User: The target is an HNH nuclease domain-containing protein from bacteria.

Target sequence: MAHQVNRTLLNEPFDQLIVLYVWSKATIIPKHDQNEIRKDRCGAWIKFADYGNVNSEYGWEIDHEKPVAKGGTDDLKNLQPLHWRNNRGKGDNWPDWTCSYKSSK

Starting nanobody, numbered sequentially along its chain: QVQLVESGGGLVQAGGSLRLSCTASGRTSSIILMAWFRQAPGKEREFLATVEWDDGITYYMDSVKGRFTISRDKGKNTVYLQMDSLKPEDTAVYYCTASPTGSSGKRYWGQGTQVTVSS

Here is the predicted structure of the unmutated complex.
């Protein structure tokens, strides 16, 4: 079975504690509540509450930096928060990939 | 399998401090994150803070940031929660939890330790 986005190596949902930890890697936005809203590495704004929500303009997912298709694992160092549009744009491209989406603000 | 045992709870006056400990035993080499939660009577269990086991990176909810400090001692397989400036609203059963490797394996919970903050 092919690996699904926003899933562990075994295609299971990430544990809530791992979601919280990965969220903590996202960039803090000055003067905003860091538990509610942050930026991914591409500059796209993401909301904690919109984790996994591809219908939200602030939806985000946990991404394997080195893709599972290329031998990446669930090690915490290999997990990053990405806006869902940037996750789609990255696909299985690694180590070189280009950001697809940046919030206008 | 991993066993978690909390200690350090008790009765304390408002404005006081307590330090909770949670010691892990069993197959602890699989632990990647440890965390503290609490549950007050009639409320849902609430996340407080987490620490990444290898590098010690921490994350806190705003409600406790600046008052509570999570830390760990890898040599003792122990995570701590230092609680300062305690308020009656902090009265709860405090739970330690551990997450195994990045797979969605079963998360381990301690039995809990009661903290009661009197006004």

Reply: All structures and binding effects discussed here are computed predictions, not experimental measurements.

User: The first candidate is T50E/E52W/Y59Q, in the binder's CDR2. T50 grazes target L17, E52 rests against target Y21 and L76, and Y59 touches target S24 and hydrogen-bonds to N35. Might this variant be expected to bind more poorly?

Reply: Yes, far poorer binding is expected, and no reliable pose emerges. A new charge near a leucine, extra bulk at 52 or the missing tyrosine ring could each be responsible.

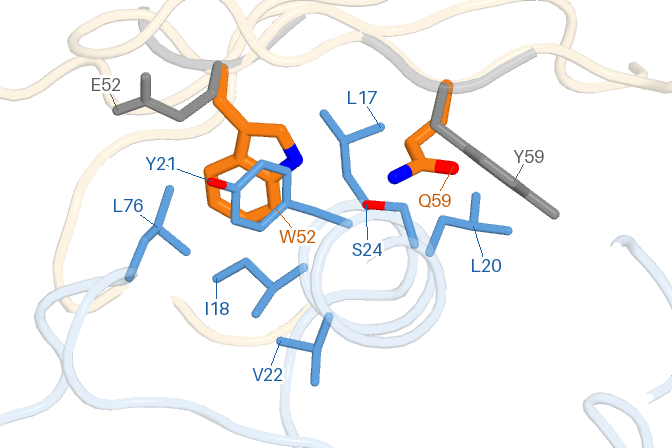
Y59Q and E52W overlaid on the parent pose, with old side chains gray, new ones orange, and target residues including Y21, S24 and L76 blue. Each close-up shows one of several predicted models, with close polar atoms joined by dashes; some don't hold up in repeat predictions, and the text doesn't count them.

User: Binder I57 lies against target Y21, Y59 meets target S24 and N35, and S99 hydrogen-bonds to target D15 and touches L17. Does I57F/Y59R/S99R enhance binding?

Reply: No, it sharply reduces predicted binding, leaving the binder's placement uncertain. The bulkier side chains at 57 and 99 may not fit, or arginine may be a poor substitute for Y59.

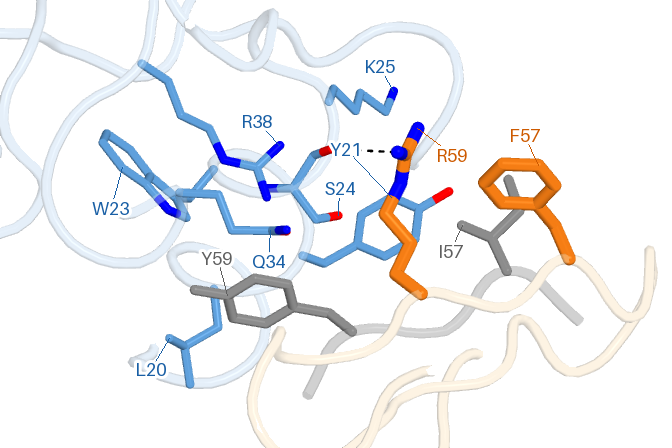
Y59R and I57F near target L20, Y21, W23 and S24.

User: Binder D55 forms a salt bridge with target K77, and S99 contacts target D15 and L17. Is D55Q/S99A neutral for binding?

Reply: No, it is predicted to be beneficial, and this becomes the parent sequence. Q55 has no lasting contact, while A99 stays against target L17 without the hydrogen bond. Alanine may suit that nonpolar neighbour, but the contacts do not really explain the gain.

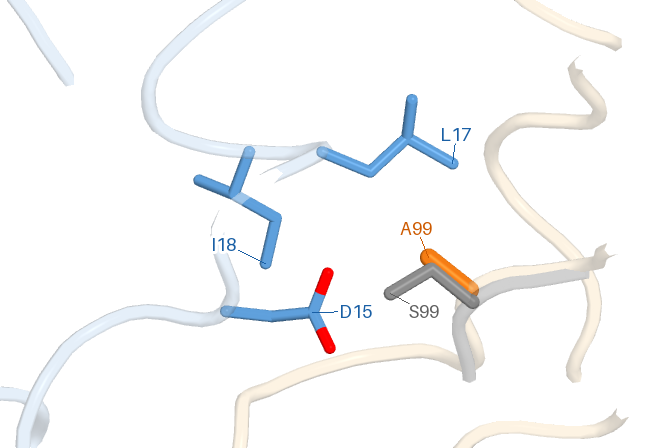
S99A beside target D15, L17 and I18.

User: Binder L33 nestles among target L17, I18, Y21 and L76. Y59 now meets target W23, S24 and N35, and S104 touches target L10. L33N/Y59E/S104N: good idea or bad idea for binding?

Reply: Bad idea; predicted binding drops steeply, with no dependable pose. Putting polar groups in place of a leucine and an aromatic ring plausibly undermines hydrophobic packing.

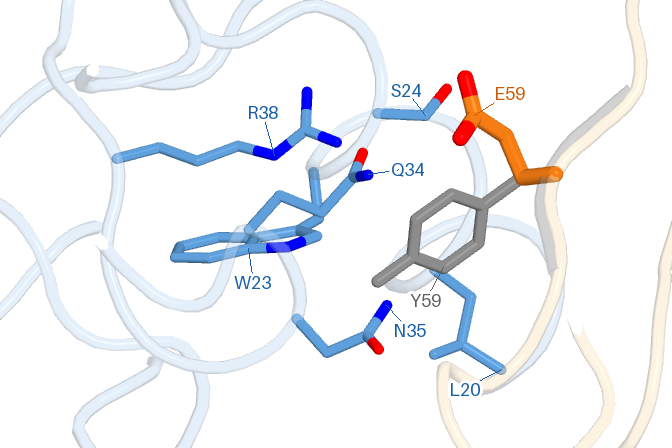
Y59E overlaid on the parent pose near target W23, S24 and N35.

User: Binder T50 grazes target L17, Y59 hydrogen-bonds to target W23 and N35, and S103 touches target T8. If we swap in T50S/Y59R/S103R, does the binder hold on any differently?

Reply: Yes, its modelled hold is much weaker. S50 brushes target L20, R59 reaches target L20, N35 and F48, and R103 finds no stable partner. The pose shifts, taking binder I57 off target Y21 and breaking the backbone hydrogen bonds from binder Y60 and D62 to target N35. Those losses may outweigh the new contacts.

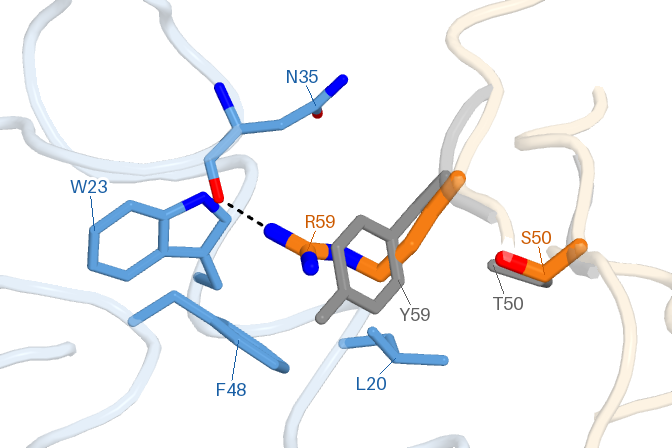
Y59R and T50S with target L20, W23, N35 and F48.

User: Y59Q/S103L replaces that same tyrosine by target W23, S24 and N35, and the serine by target T8. Tell me whether it binds better or worse than the parent sequence.

Reply: Far worse, by prediction. Q59 rests on target L20 without the tyrosine's hydrogen bonds, and L103 makes no consistent contact. Binder I57 again leaves target Y21, suggesting that Y59 helps seat the surrounding loop.

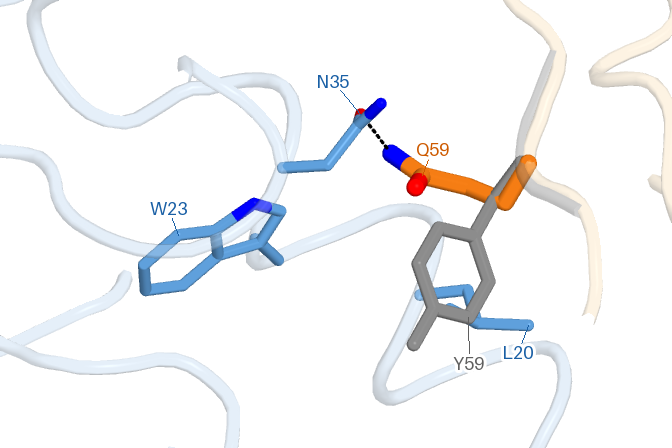
Y59Q with target L20, W23 and N35.

User: In the binder's CDR3, neither T101 nor G105 has a lasting target contact. Might T101I/G105Q be expected to bind more poorly?

Reply: No; it is expected to bind better, and both mutations join the parent sequence. I101 fits against target F14, I18 and D74, with a backbone hydrogen bond to D15, while Q105 hydrogen-bonds to target E12. Binder S103 also gains a backbone bond to target P13. Engaging more of CDR3 probably helps, though neither mutation can be credited alone.

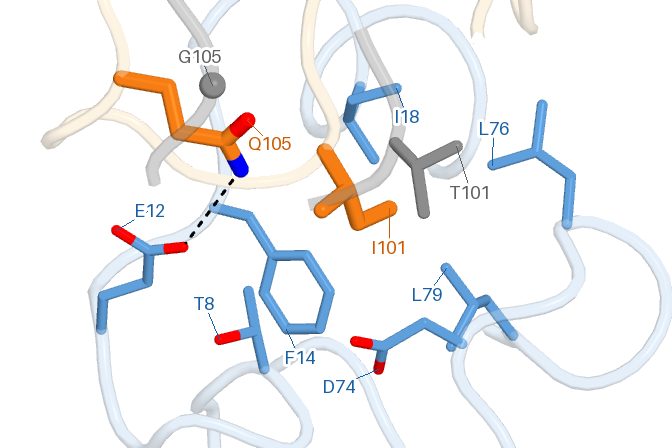
T101I and G105Q with target E12, F14, I18 and D74.

User: Binder Y59 now contacts target L20, S24 and N35, while R107 pairs with target D15 and touches L17. Does Y59H/R107S enhance binding?

Reply: No, it greatly reduces computed binding. In a shifted pose, H59 hydrogen-bonds to target Y21 and S107 to target D15. These bonds apparently cannot replace the salt bridge and the tyrosine's contacts.

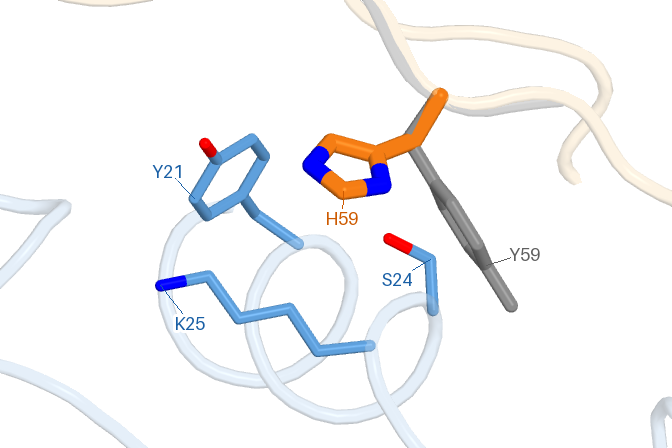
Y59H with target Y21, S24 and K25.

User: Binder Y59 sits by target L20, S24 and N35, and S103 hydrogen-bonds to the backbone of target P13. Is Y59G/S103Y a neutral change?

Reply: No, it is predicted to be highly detrimental, and no convincing complex forms. Glycine removes the whole side chain at 59, a likely cost, though the tyrosine at 103 could contribute.

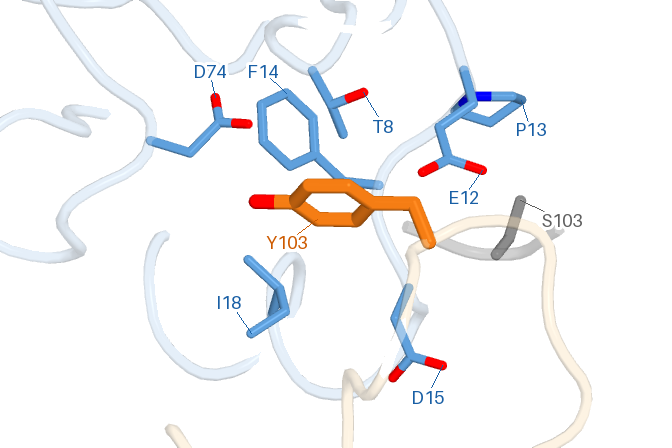
S103Y overlaid on the parent pose near target E12, P13 and F14.

User: Binder L33 touches target L17, I18 and Y21, and binder I57 leans on that same tyrosine. L33F/I57N: good or bad for binding?

Reply: Bad; expected binding falls heavily, and the pose is unresolved. Phenylalanine may crowd the target's helix, while asparagine offers target Y21 less nonpolar surface.

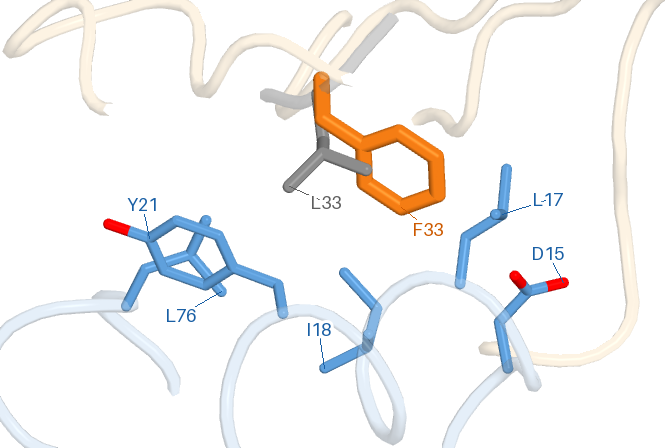
L33F overlaid on the parent pose among target L17, I18, Y21 and L76.

User: Binder Y59 contacts target L20, S24 and N35, P100 rests on target D15, and G102 skims the target loop around P13. With Y59W/P100R/G102Y, does the binder hold on any differently?

Reply: Yes, it is predicted to lose much of its hold. W59 lies against target L20, W23, N35 and F48 without hydrogen bonding, R100 only brushes target I18, and Y102 has no steady partner. Binder I101 also loses target F14 and D15, so disruption of both CDR2 and CDR3 may be involved.

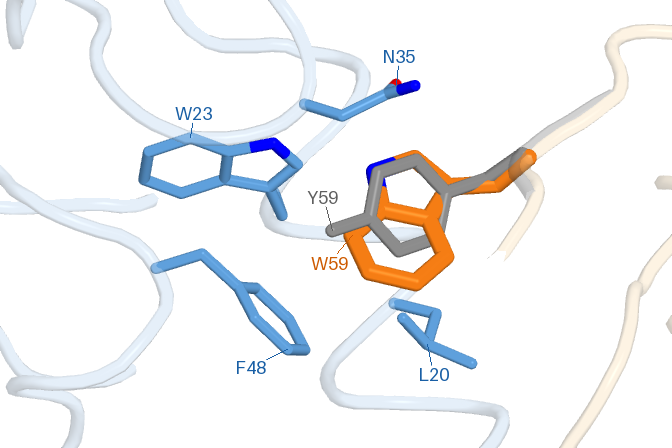
Y59W with target L20, W23, N35 and F48.

User: Binder L33 sits against target L17, I18 and Y21, and S103 bonds to target P13. Tell me whether L33W/S103R leaves binding better or worse.

Reply: Much worse in the prediction, with no trustworthy pose. Tryptophan is probably too large for the leucine's space, and arginine may also disturb CDR3.

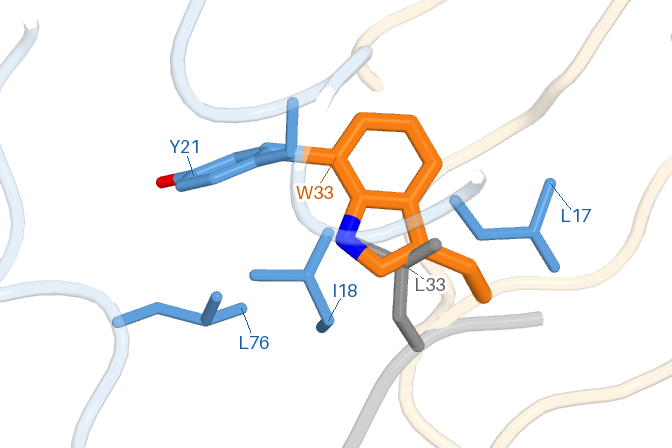
L33W among target L17, I18, Y21 and L76.

User: Binder E52 touches target Y21, Q55 has no regular partner, and P100 rests on target D15. Might E52D/Q55E/P100T be expected to bind more poorly?

Reply: No; far better binding is expected, making this the parent sequence. D52 both touches and hydrogen-bonds to target Y21, E55 forms a salt bridge with target K77, and T100 has no lasting contact. Binder Y59 also regains target W23. The shorter acid at 52 may align better with the tyrosine hydroxyl. The salt bridge's share is unclear, since D55Q/S99A improved while losing one.

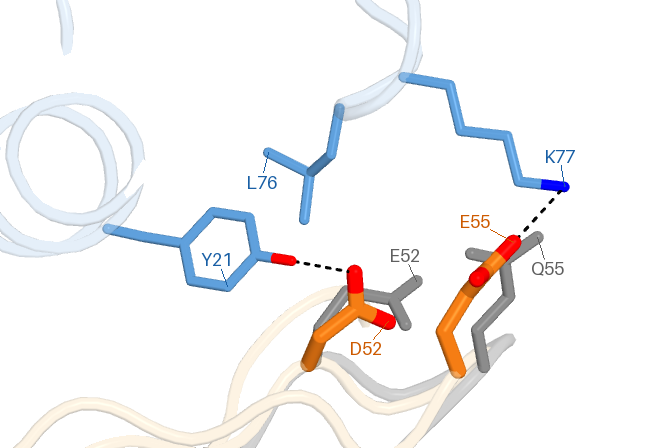
E52D and Q55E with target Y21, L76 and K77.

User: Binder D52 has that bond to target Y21, and R107 pairs with target D15 beside L17. Does D52G/R107L enhance binding?

Reply: No, modelled binding is severely reduced, and the binder has no clear placement. Neither new side chain can make those polar interactions, which may explain the loss.

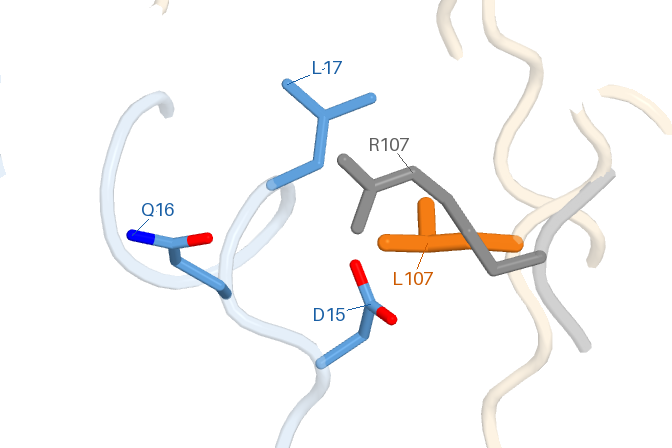
R107L overlaid on the parent pose near target D15, Q16 and L17.

User: Binder I57 leans on target Y21, and S103 now only grazes target L10. Is I57P/S103Y neutral for binding?

Reply: Yes, it is predicted to be about neutral, and the parent sequence stays. P57 still meets target Y21, and Y103 just brushes target L10. Proline seems to preserve the nonpolar contact, while 103 appears to have room in this parent.

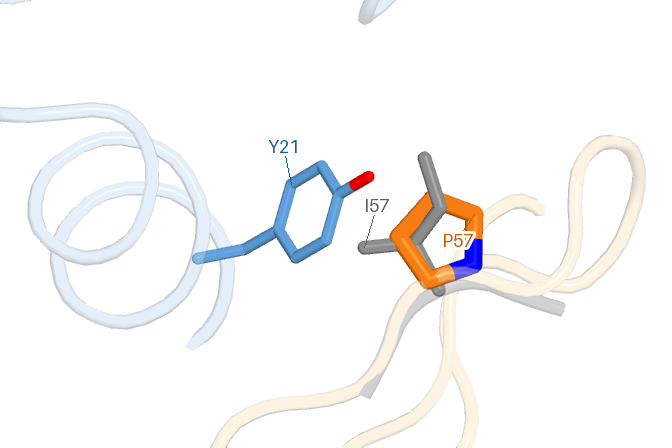
I57P beside target Y21.

User: Binder L33 contacts target L17, I18, Y21 and L76, and I57 adjoins target Y21. L33Q/I57E: good idea or bad?

Reply: Bad idea; predicted affinity falls sharply. Q33 touches target L17 and L76 and hydrogen-bonds to the L17 backbone, but gives up I18 and Y21. E57 scarcely reaches target Y21, and binder Y59 loses target W23. Polar side chains seem to cover this hydrophobic patch poorly.

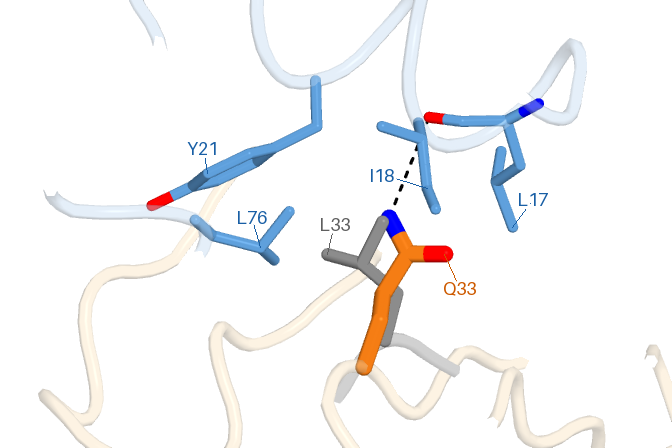
L33Q among target L17, I18, Y21 and L76.

User: Binder D52 hydrogen-bonds to target Y21, and T97 lightly touches target L17. If we swap in D52T/T97V, does the hold change?

Reply: Yes, the computed hold is far weaker. V97 settles against target L17, and T52 touches target Y21 without the hydrogen bond. Binder Y59 and Y60 lose their bonds to target W23 and N35, respectively. The added packing probably cannot offset these losses.

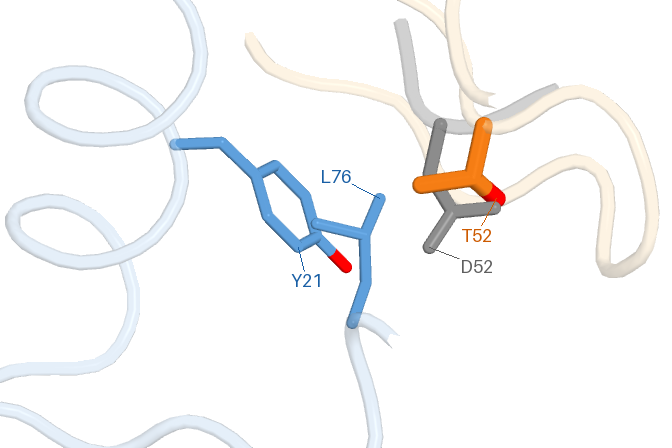
D52T with target Y21 and L76.

User: Binder L33 sits amid target L17, I18, Y21 and L76, with T97 at the edge of target L17. Tell me whether L33F/T97N binds better or worse than the parent sequence.

Reply: Far worse, according to the prediction, with no credible pose. Crowding at 33 would fit the other aromatic replacements there, though asparagine beside target L17 may also hurt.

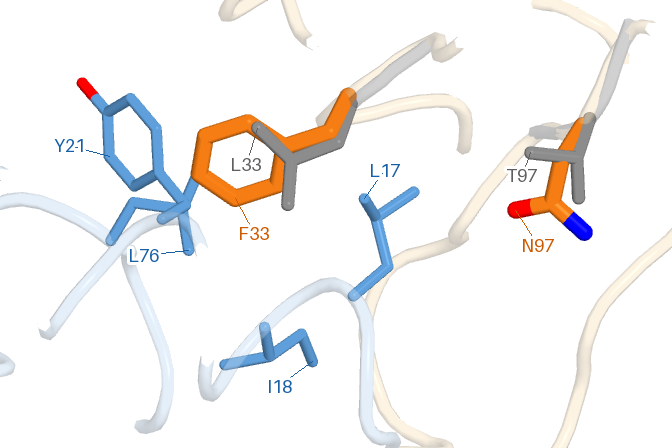
L33F and T97N overlaid on the parent pose near target L17, I18, Y21 and L76.

User: Which design is best overall, and what does this target want from a binder?

Reply: The best carries E52D/D55E/S99A/P100T/T101I/G105Q and is predicted to bind far better than the start, with a confidently modelled interface.

Final sequence: QVQLVESGGGLVQAGGSLRLSCTASGRTSSIILMAWFRQAPGKEREFLATVDWDEGITYYMDSVKGRFTISRDKGKNTVYLQMDSLKPEDTAVYYCTAATIGSSQKRYWGQGTQVTVSS

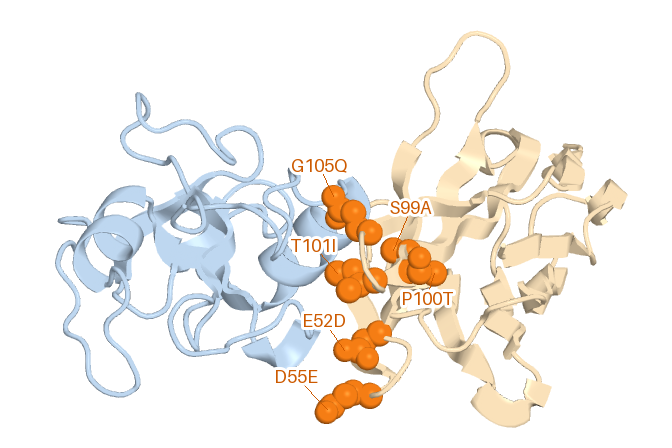
The final complex, with the target pale blue, the binder pale orange and side chains that differ from the start as orange spheres.

The predictions favor nonpolar side chains of modest size over target L17, I18, Y21 and L76. Binder L33 is central, supported by I32, A35 and I57, where proline also appears tolerable. Around that patch they favor well-placed polar partners: D52 for target Y21, E55 for target K77 and R107 for target D15. Binder Y59 combines both roles, lying against target L20, W23 and S24 while hydrogen-bonding to W23 and N35. In CDR3, hydrophobic I101 reaches target I18 and D74, and polar Q105 engages the target loop from E12 to D15.

Because the mutations come in groups, individual preferences remain inferences. Still, every candidate replacing binder L33 or Y59 fares far worse. The predictions therefore favor keeping both, avoiding aromatic or polar residues at 33, and preserving the hydrogen bond at 52 and the salt bridge at 107.